How does a small protein grip a surface where greasy side chains lie among acids and bases? Covering the first sheds water favorably, while covering a charge can be costly unless it finds a partner. Small ribosomal subunit protein bS6 poses this problem to a 77-residue minibinder.

The target sequence: MANYELTYIVRPDLDKDAKAALVTRFDSILSDNGAKIDKSEDWDTRRFAYEINNYRQGTYHIVTFSSEDEKAVNEFDRLAKISGDILRHMIVAVDLEKLADAHAKQAAATQRAAERRAQREAERNAAQAQSSASNQARTAATTSGK

The starting binder: GTVEVRFELAEGIELRQPVPPDELERFLKQARLFRDFVRRALAEGRNPYESRAWRDAFMALLAGYTDEEFRRALAAR

The two are predicted to dock like this:
Amino acid sequence: MANYELTYIVRPDLDKDAKAALVTRFDSILSDNGAKIDKSEDWDTRRFAYEINNYRQGTYHIVTFSSEDEKAVNEFDRLAKISGDILRHMIVAVDLEKLADAHAKQAAATQRAAERRAQREAERNAAQAQSSASNQARTAATTSGK
Amino acid sequence: GTVEVRFELAEGIELRQPVPPDELERFLKQARLFRDFVRRALAEGRNPYESRAWRDAFMALLAGYTDEEFRRALAAR
């Protein structure tokens, strides 16, 4: 079982009904191949810095889903490459358990590093204070009776 | 064509994208910056995948942002 975030860009010149049909078709491709869709939503239409397939902008669509294997992802990838209406797509596989575990491990390590850094700084400040106090004593002795 | 890129962002997160060869250098440079963002957020105890920067970075990786625009997207939070 893996969680997926799929992002794809739709050509900007589909009318509303054609765009909705495209999204419905590709959502059905995912679900027919074992995906359980959590979310399928539009984001913004954005201008590109460079032309993509002679388009200067496109509409981003995001689908989050889970699946027990890669069947849905592979079928989406195959059909998206053939479709003239999908300009780009990207798939991210996310293991939330591994992320949470890695997050906990890293937070503990950061805390230990911060504690060591604070200890070294305290030691440096103490050494500096001792040096300043020693310099003052030497200066005072020089002034009064050298 | 395209070249399929598989790129590990962090333990448990893998990105997969078909990338045109003439975009590959840009893509990998930006993906490494995004990886640094993801790993830094995890080190600070934050969930990177719930941020605006996460979504903006995906949008930028998909389509032709300059490196400066991409760095600006990662700084948005």

Nothing here is measured in a laboratory: the structures are predicted, and each effect is judged by a computed score for the interface. Every design is built on and compared with the best so far, called the reference.

## Design 1: G45Q

The backbone of binder Gly45, in a loop, hydrogen-bonds to target His103. What does adding a side chain through G45Q do?

The score is about level, so the starting binder remains the reference. Gln45 loses that bond and only grazes target Ala107 and Thr110, suggesting that the bond matters little.

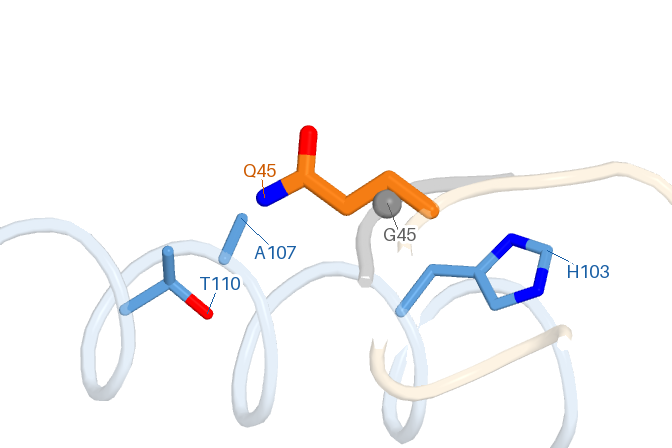
G45Q near target His103, Ala107 and Thr110, with the old side chain gray, the new one orange and target residues blue. Only one of the repeated predictions is pictured each time, with dashes for its possible hydrogen bonds; some don't hold up in repeat predictions, and the text doesn't count them.

## Design 2: E4D and Y49R

Binder Glu4, on the first strand, sits near the like charge of target Asp77, while binder Tyr49, in a loop, rests against target Leu99. How do E4D and Y49R fare together?

This design is superior by the score and becomes the reference. Asp4 remains near target Asp77 but forms a salt bridge with target Lys81, and Arg49 brushes target Glu5 and Val94. Binder Trp54 and Phe58 also gain packing. Better charge pairing may contribute, though neither change can be credited alone.

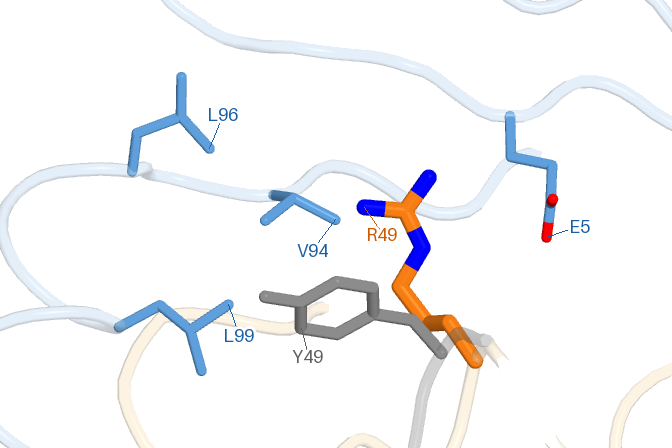
Y49R beside target Glu5, Val94, Leu96 and Leu99.

## Design 3: A43E and M59L

On the binder's first helix, Ala43 just reaches target Gln106. On its second, Met59 lies against target Trp43, Arg46 and Tyr60. What follows from A43E with M59L?

By the score, little moves, and neither is kept. Glu43 remains peripheral, while Leu59 covers the same residues without methionine's backbone hydrogen bond to target Tyr60. One hydrophobic side chain apparently substitutes for another.

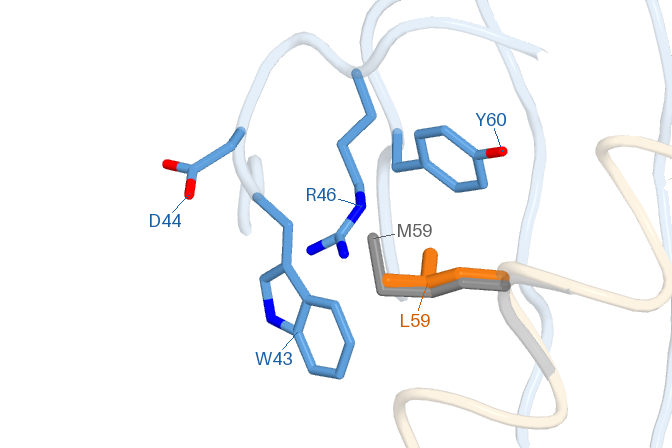
M59L among target Trp43, Asp44, Arg46 and Tyr60.

## Design 4: K29R and D56E

Binder Lys29, in the first helix, has no lasting target contact, and binder Asp56, in the second, scarcely reaches target Arg46. Do K29R and D56E, which both preserve charge, make a difference?

They do: the pair is superior by the score and is carried forward. Glu56 forms a salt bridge with target Arg46, while Arg29 still finds no partner. Glutamate's extra reach is the likely explanation, although it is not tested alone.

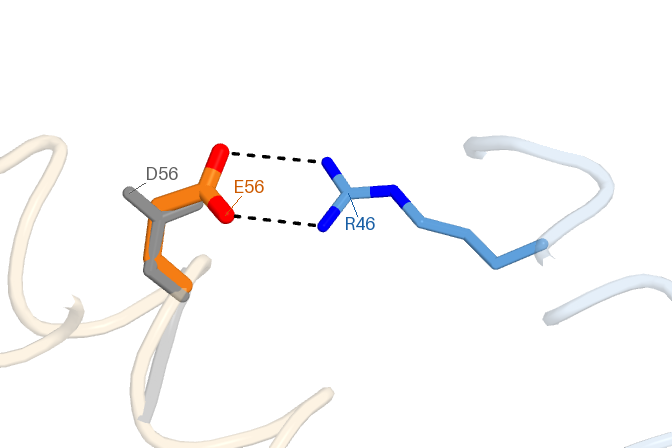
D56E with target Arg46.

## Design 5: R55A and A63Q

In the binder's second helix, Arg55 leans on target Trp43 and pairs with target Asp44, while Ala63 meets target Phe48. What happens when R55A shrinks one and A63Q enlarges the other?

The result is inferior by the score, and the reference stands. Ala55 loses touch with the target. Gln63 keeps its packing and hydrogen-bonds to target Tyr60, but binder Met59 and Tyr65 lose their bonds to target Tyr60 and Arg47. The missing arginine, crowding by glutamine, or both could be responsible.

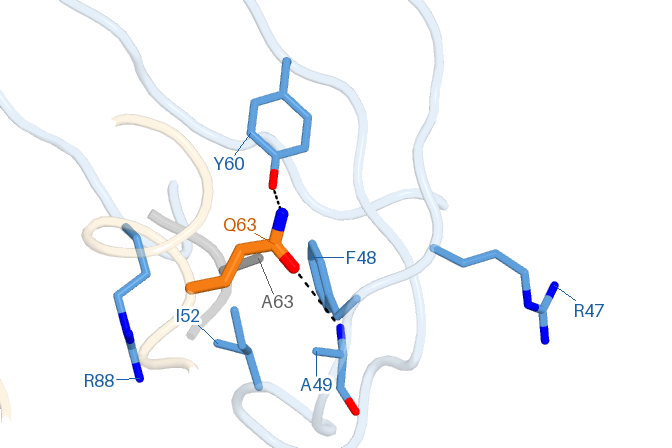
A63Q near target Arg47, Phe48 and Tyr60.

## Design 6: Q17S and L62E

Binder Gln17, on the second strand, touches target Met90. Binder Leu62, on the second helix, nestles among target Thr7, Ile9, Tyr60, Arg88, His89 and Met90. How does the interface respond to Q17S and L62E?

It comes out roughly even by the score, and neither change is adopted. Ser17 and Glu62 both hydrogen-bond to the backbone of target His89, and Glu62 retains most of leucine's contacts. These bonds may offset the cost of putting a charge in a partly hydrophobic pocket.

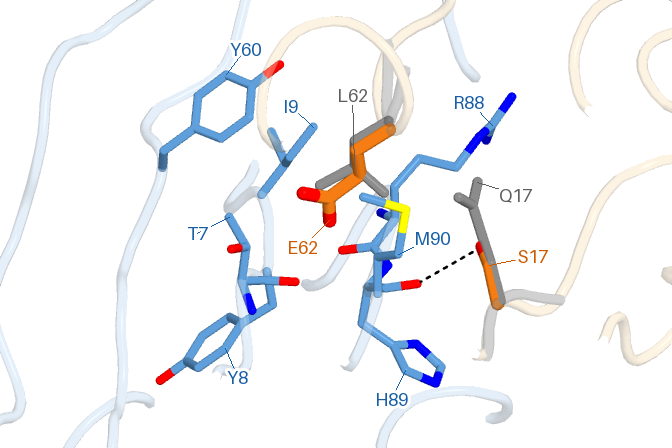
L62E and Q17S with target Thr7, Ile9, Tyr60, Arg88, His89 and Met90.

## Design 7: G64N

Binder Gly64, in the loop after the second helix, skims target Tyr50. Does G64N alter the standing?

The score is essentially unchanged, so glycine stays. Asn64 makes only glancing contact with target Ala49 and Tyr50, probably too little to matter.

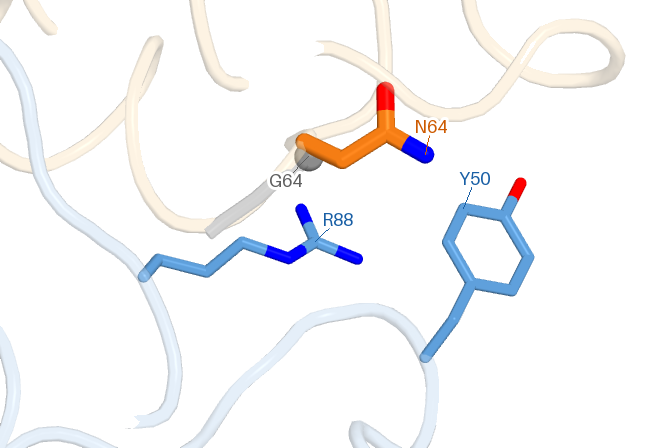
G64N beside target Tyr50 and Arg88.

## Design 8: R16S

On the binder's second strand, Arg16 forms a salt bridge with target Glu70 and pairs backbone to backbone with target Ile91. Where does R16S leave the design?

It is on a par with the reference, which stays. Ser16 loses the salt bridge but preserves the backbone bond, suggesting that the charge is dispensable.

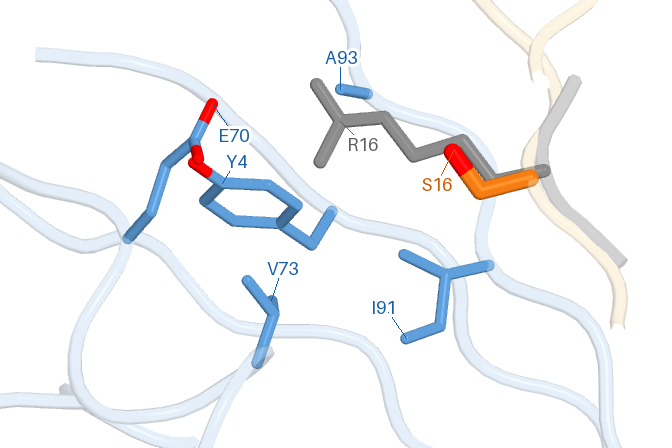
R16S near target Glu70, Val73 and Ile91.

## Design 9: E11R and R16K

Binder Glu11, in a loop, lies against target Ala102, and binder Arg16 still pairs with target Glu70. What about E11R together with R16K?

The score hardly shifts, and both are set aside. Arg11 keeps its packing, though near the like charge of target Lys105. Lys16 holds only the backbone bond to target Ile91, which again seems sufficient.

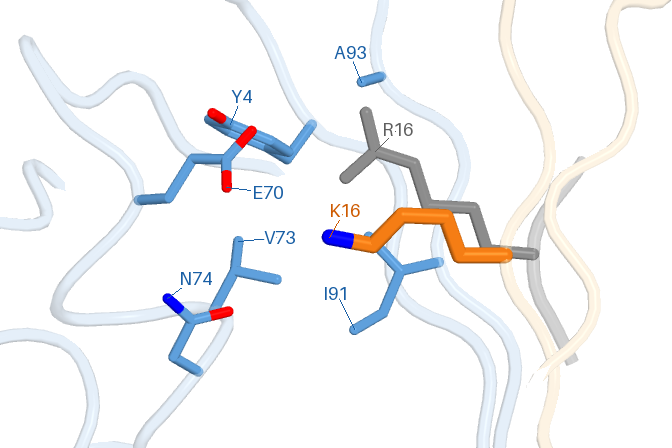
R16K with target Glu70, Asn74 and Ile91.

## Design 10: Q17V

Binder Gln17 presents a polar side chain to target Met90. What comes of Q17V, which introduces a hydrophobic residue common in strands?

The two designs are comparable by the score, so glutamine remains. Val17 also contacts target Met90, apparently doing much the same job.

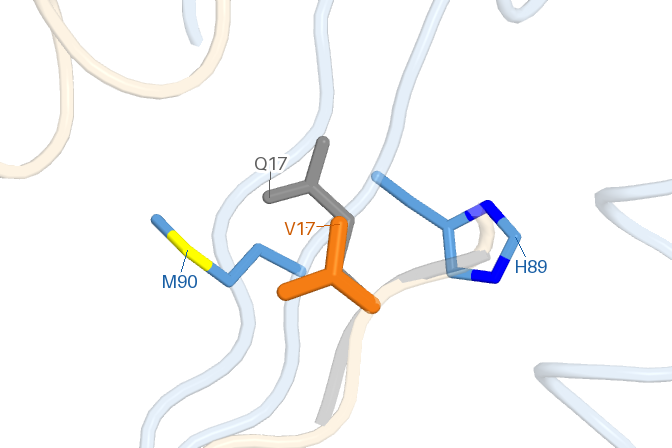
Q17V beside target His89 and Met90.

## Design 11: F58R

In the second helix, binder Phe58 presses against target Glu5, Met90 and Val92. What is the effect of exchanging its ring for a charge with F58R?

By the score, this design is superior, and it takes over as the reference. Arg58 forms a salt bridge with target Glu5, hydrogen-bonds to target Thr7 and still lies along target Met90. Binder Arg49 now pairs with that glutamate too. Arginine probably suits this mixed patch because its hydrocarbon stem packs while its tip satisfies polar groups.

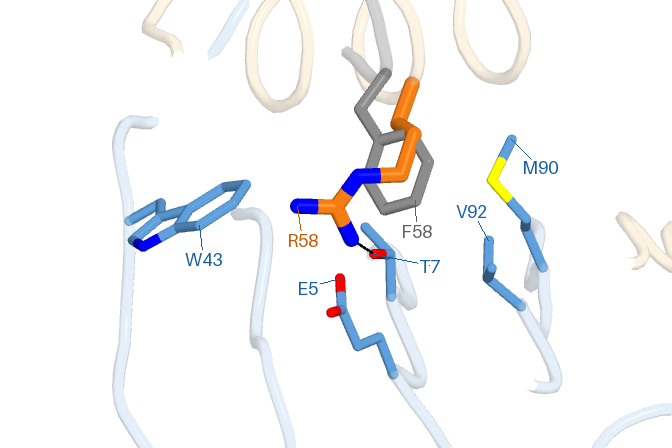
F58R among target Glu5, Thr7, Trp43, Met90 and Val92.

## Design 12: R58F and G64A

Binder Arg58 now engages target Glu5, Thr7 and Met90, while binder Gly64 lightly meets target Ala49 and Tyr50. How does R58F do alongside G64A?

The combination proves inferior by the score and is dropped. Phe58 contacts target Met90 and Val92, and Ala64 settles against target Tyr50, but arginine's polar bonds are gone. Given the preceding single change, their loss is the likely cause.

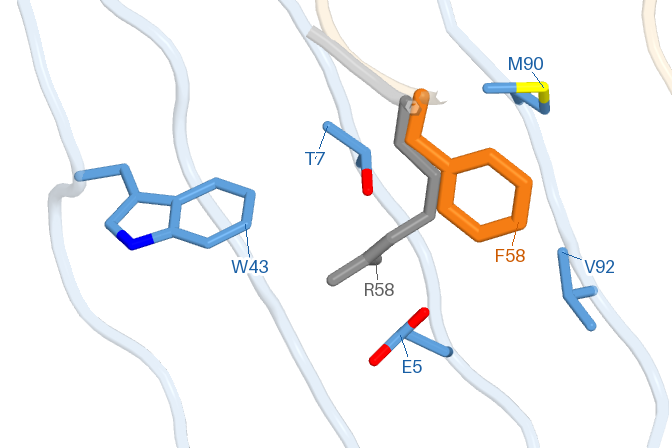
R58F among target Glu5, Thr7, Trp43, Met90 and Val92.

## Design 13: E23Q and L61A

Binder Glu23, in the first helix, hydrogen-bonds to target Tyr50 and pairs with target Arg88. Binder Leu61, in the second, touches target Met90. What do E23Q and L61A bring?

They make no appreciable difference to the score and are not retained. Gln23 keeps the hydrogen bond without the salt bridge, Ala61 hardly reaches the methionine, and binder Leu62 lets go of target Arg88. The contacts do not explain why these losses are tolerated.

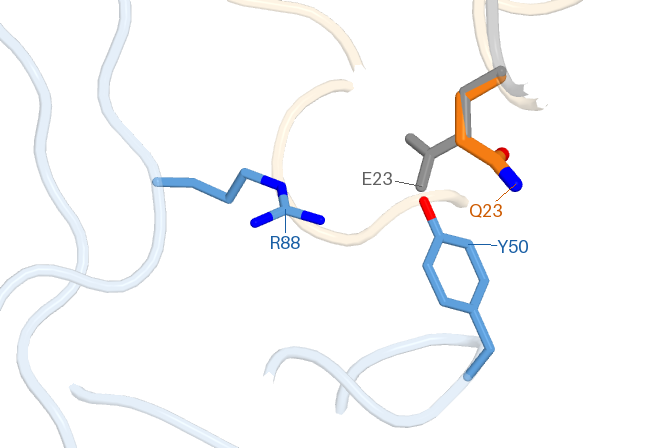
E23Q with target Tyr50 and Arg88.

## Design 14: D4L

Binder Asp4 is attracted to target Lys81 yet lies close to target Asp77. What if D4L removes its charge?

The score holds about steady, and aspartate stays. Leu4 makes no persistent target contact, so the lost attraction and relieved repulsion may cancel. This hints that Y49R mattered more in the second design, though the background has since changed.

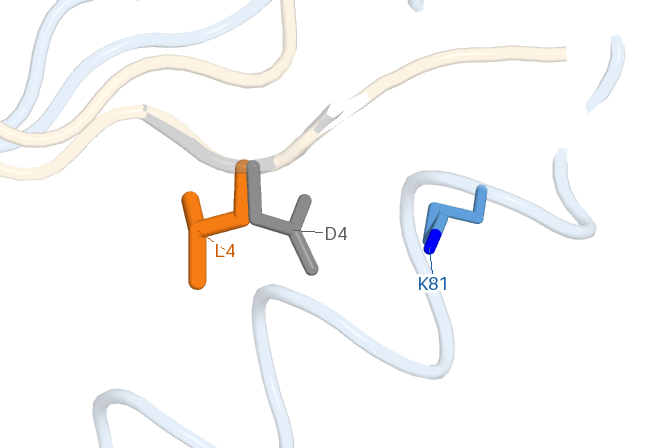
D4L near target Lys81.

## Design 15: Q17M

Binder Gln17 still rests on target Met90. How does the flexible, nonpolar side chain of Q17M compare?

It is neither superior nor inferior by the score, leaving the reference in place. Met17 touches the same target residue, as serine and valine do, so this position appears undemanding.

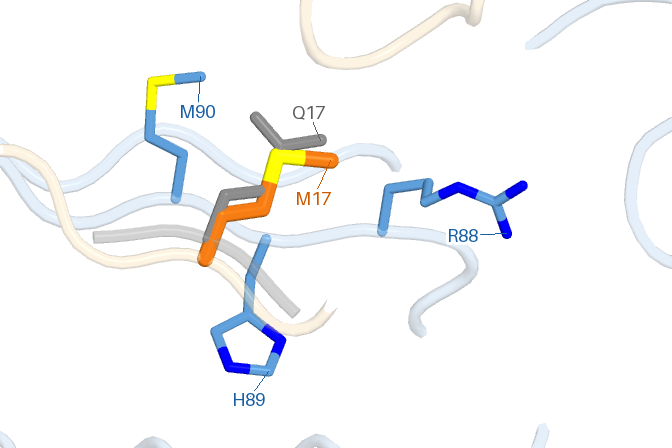
Q17M beside target Arg88, His89 and Met90.

## Design 16: R16S

Binder Arg16 pairs with target Glu70 and meets target Ile91 through both packing and a backbone bond. Does R16S behave differently now that the binder carries Arg58?

Once more the score is about level, and arginine remains. Ser16 keeps only the backbone bond, supporting the inference that this position works mainly through its main chain.

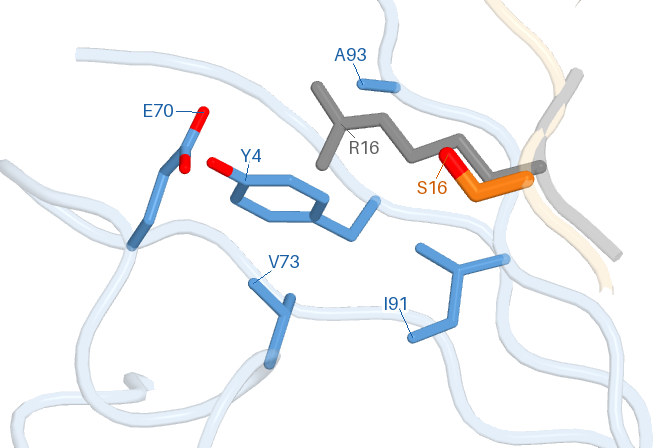
R16S near target Tyr4, Glu70, Ile91 and Ala93.

## What the target wants

The best overall is design 11, which carries E4D, K29R, Y49R, D56E and F58R. It is far superior to the start by the score, and its interface is predicted with confidence.

Its sequence: GTVDVRFELAEGIELRQPVPPDELERFLRQARLFRDFVRRALAEGRNPRESRAWREARMALLAGYTDEEFRRALAAR

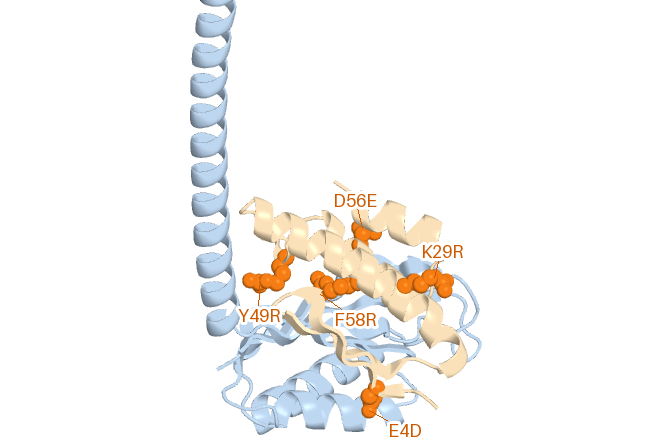
The final complex, with the target pale blue, the binder pale orange and side chains that differ from the start as orange spheres.

The predictions favor a binder that joins the target's sheet and lays a helix across its face. The backbones of binder Gly12, Glu14 and Arg16 bond to target Asp95, Ala93 and Ile91, while the side chains at binder positions 16 and 17 tolerate every substitution tried.

On the helix, the clearest preference is for arginine at binder position 58, facing target Glu5 and Thr7, with binder Arg49 assisting from the loop. Glutamate at binder position 56 reaches target Arg46, although the evidence for positions 49 and 56 comes from paired changes. Binder Trp54, Met59 and Leu62 supply much of the packing. Leucine at 59 and even glutamate at 62 are tolerated in the combinations tried, perhaps because they fill similar space.

The predictions argue against phenylalanine at binder position 58, and against trimming binder Arg55 while enlarging Ala63. Nor do they reward every salt bridge, since those at binder positions 4, 16 and 23 can go with little effect. What they favor is a well-packed helix whose long charged side chains meet the target's opposite charges right beside its hydrophobic patches.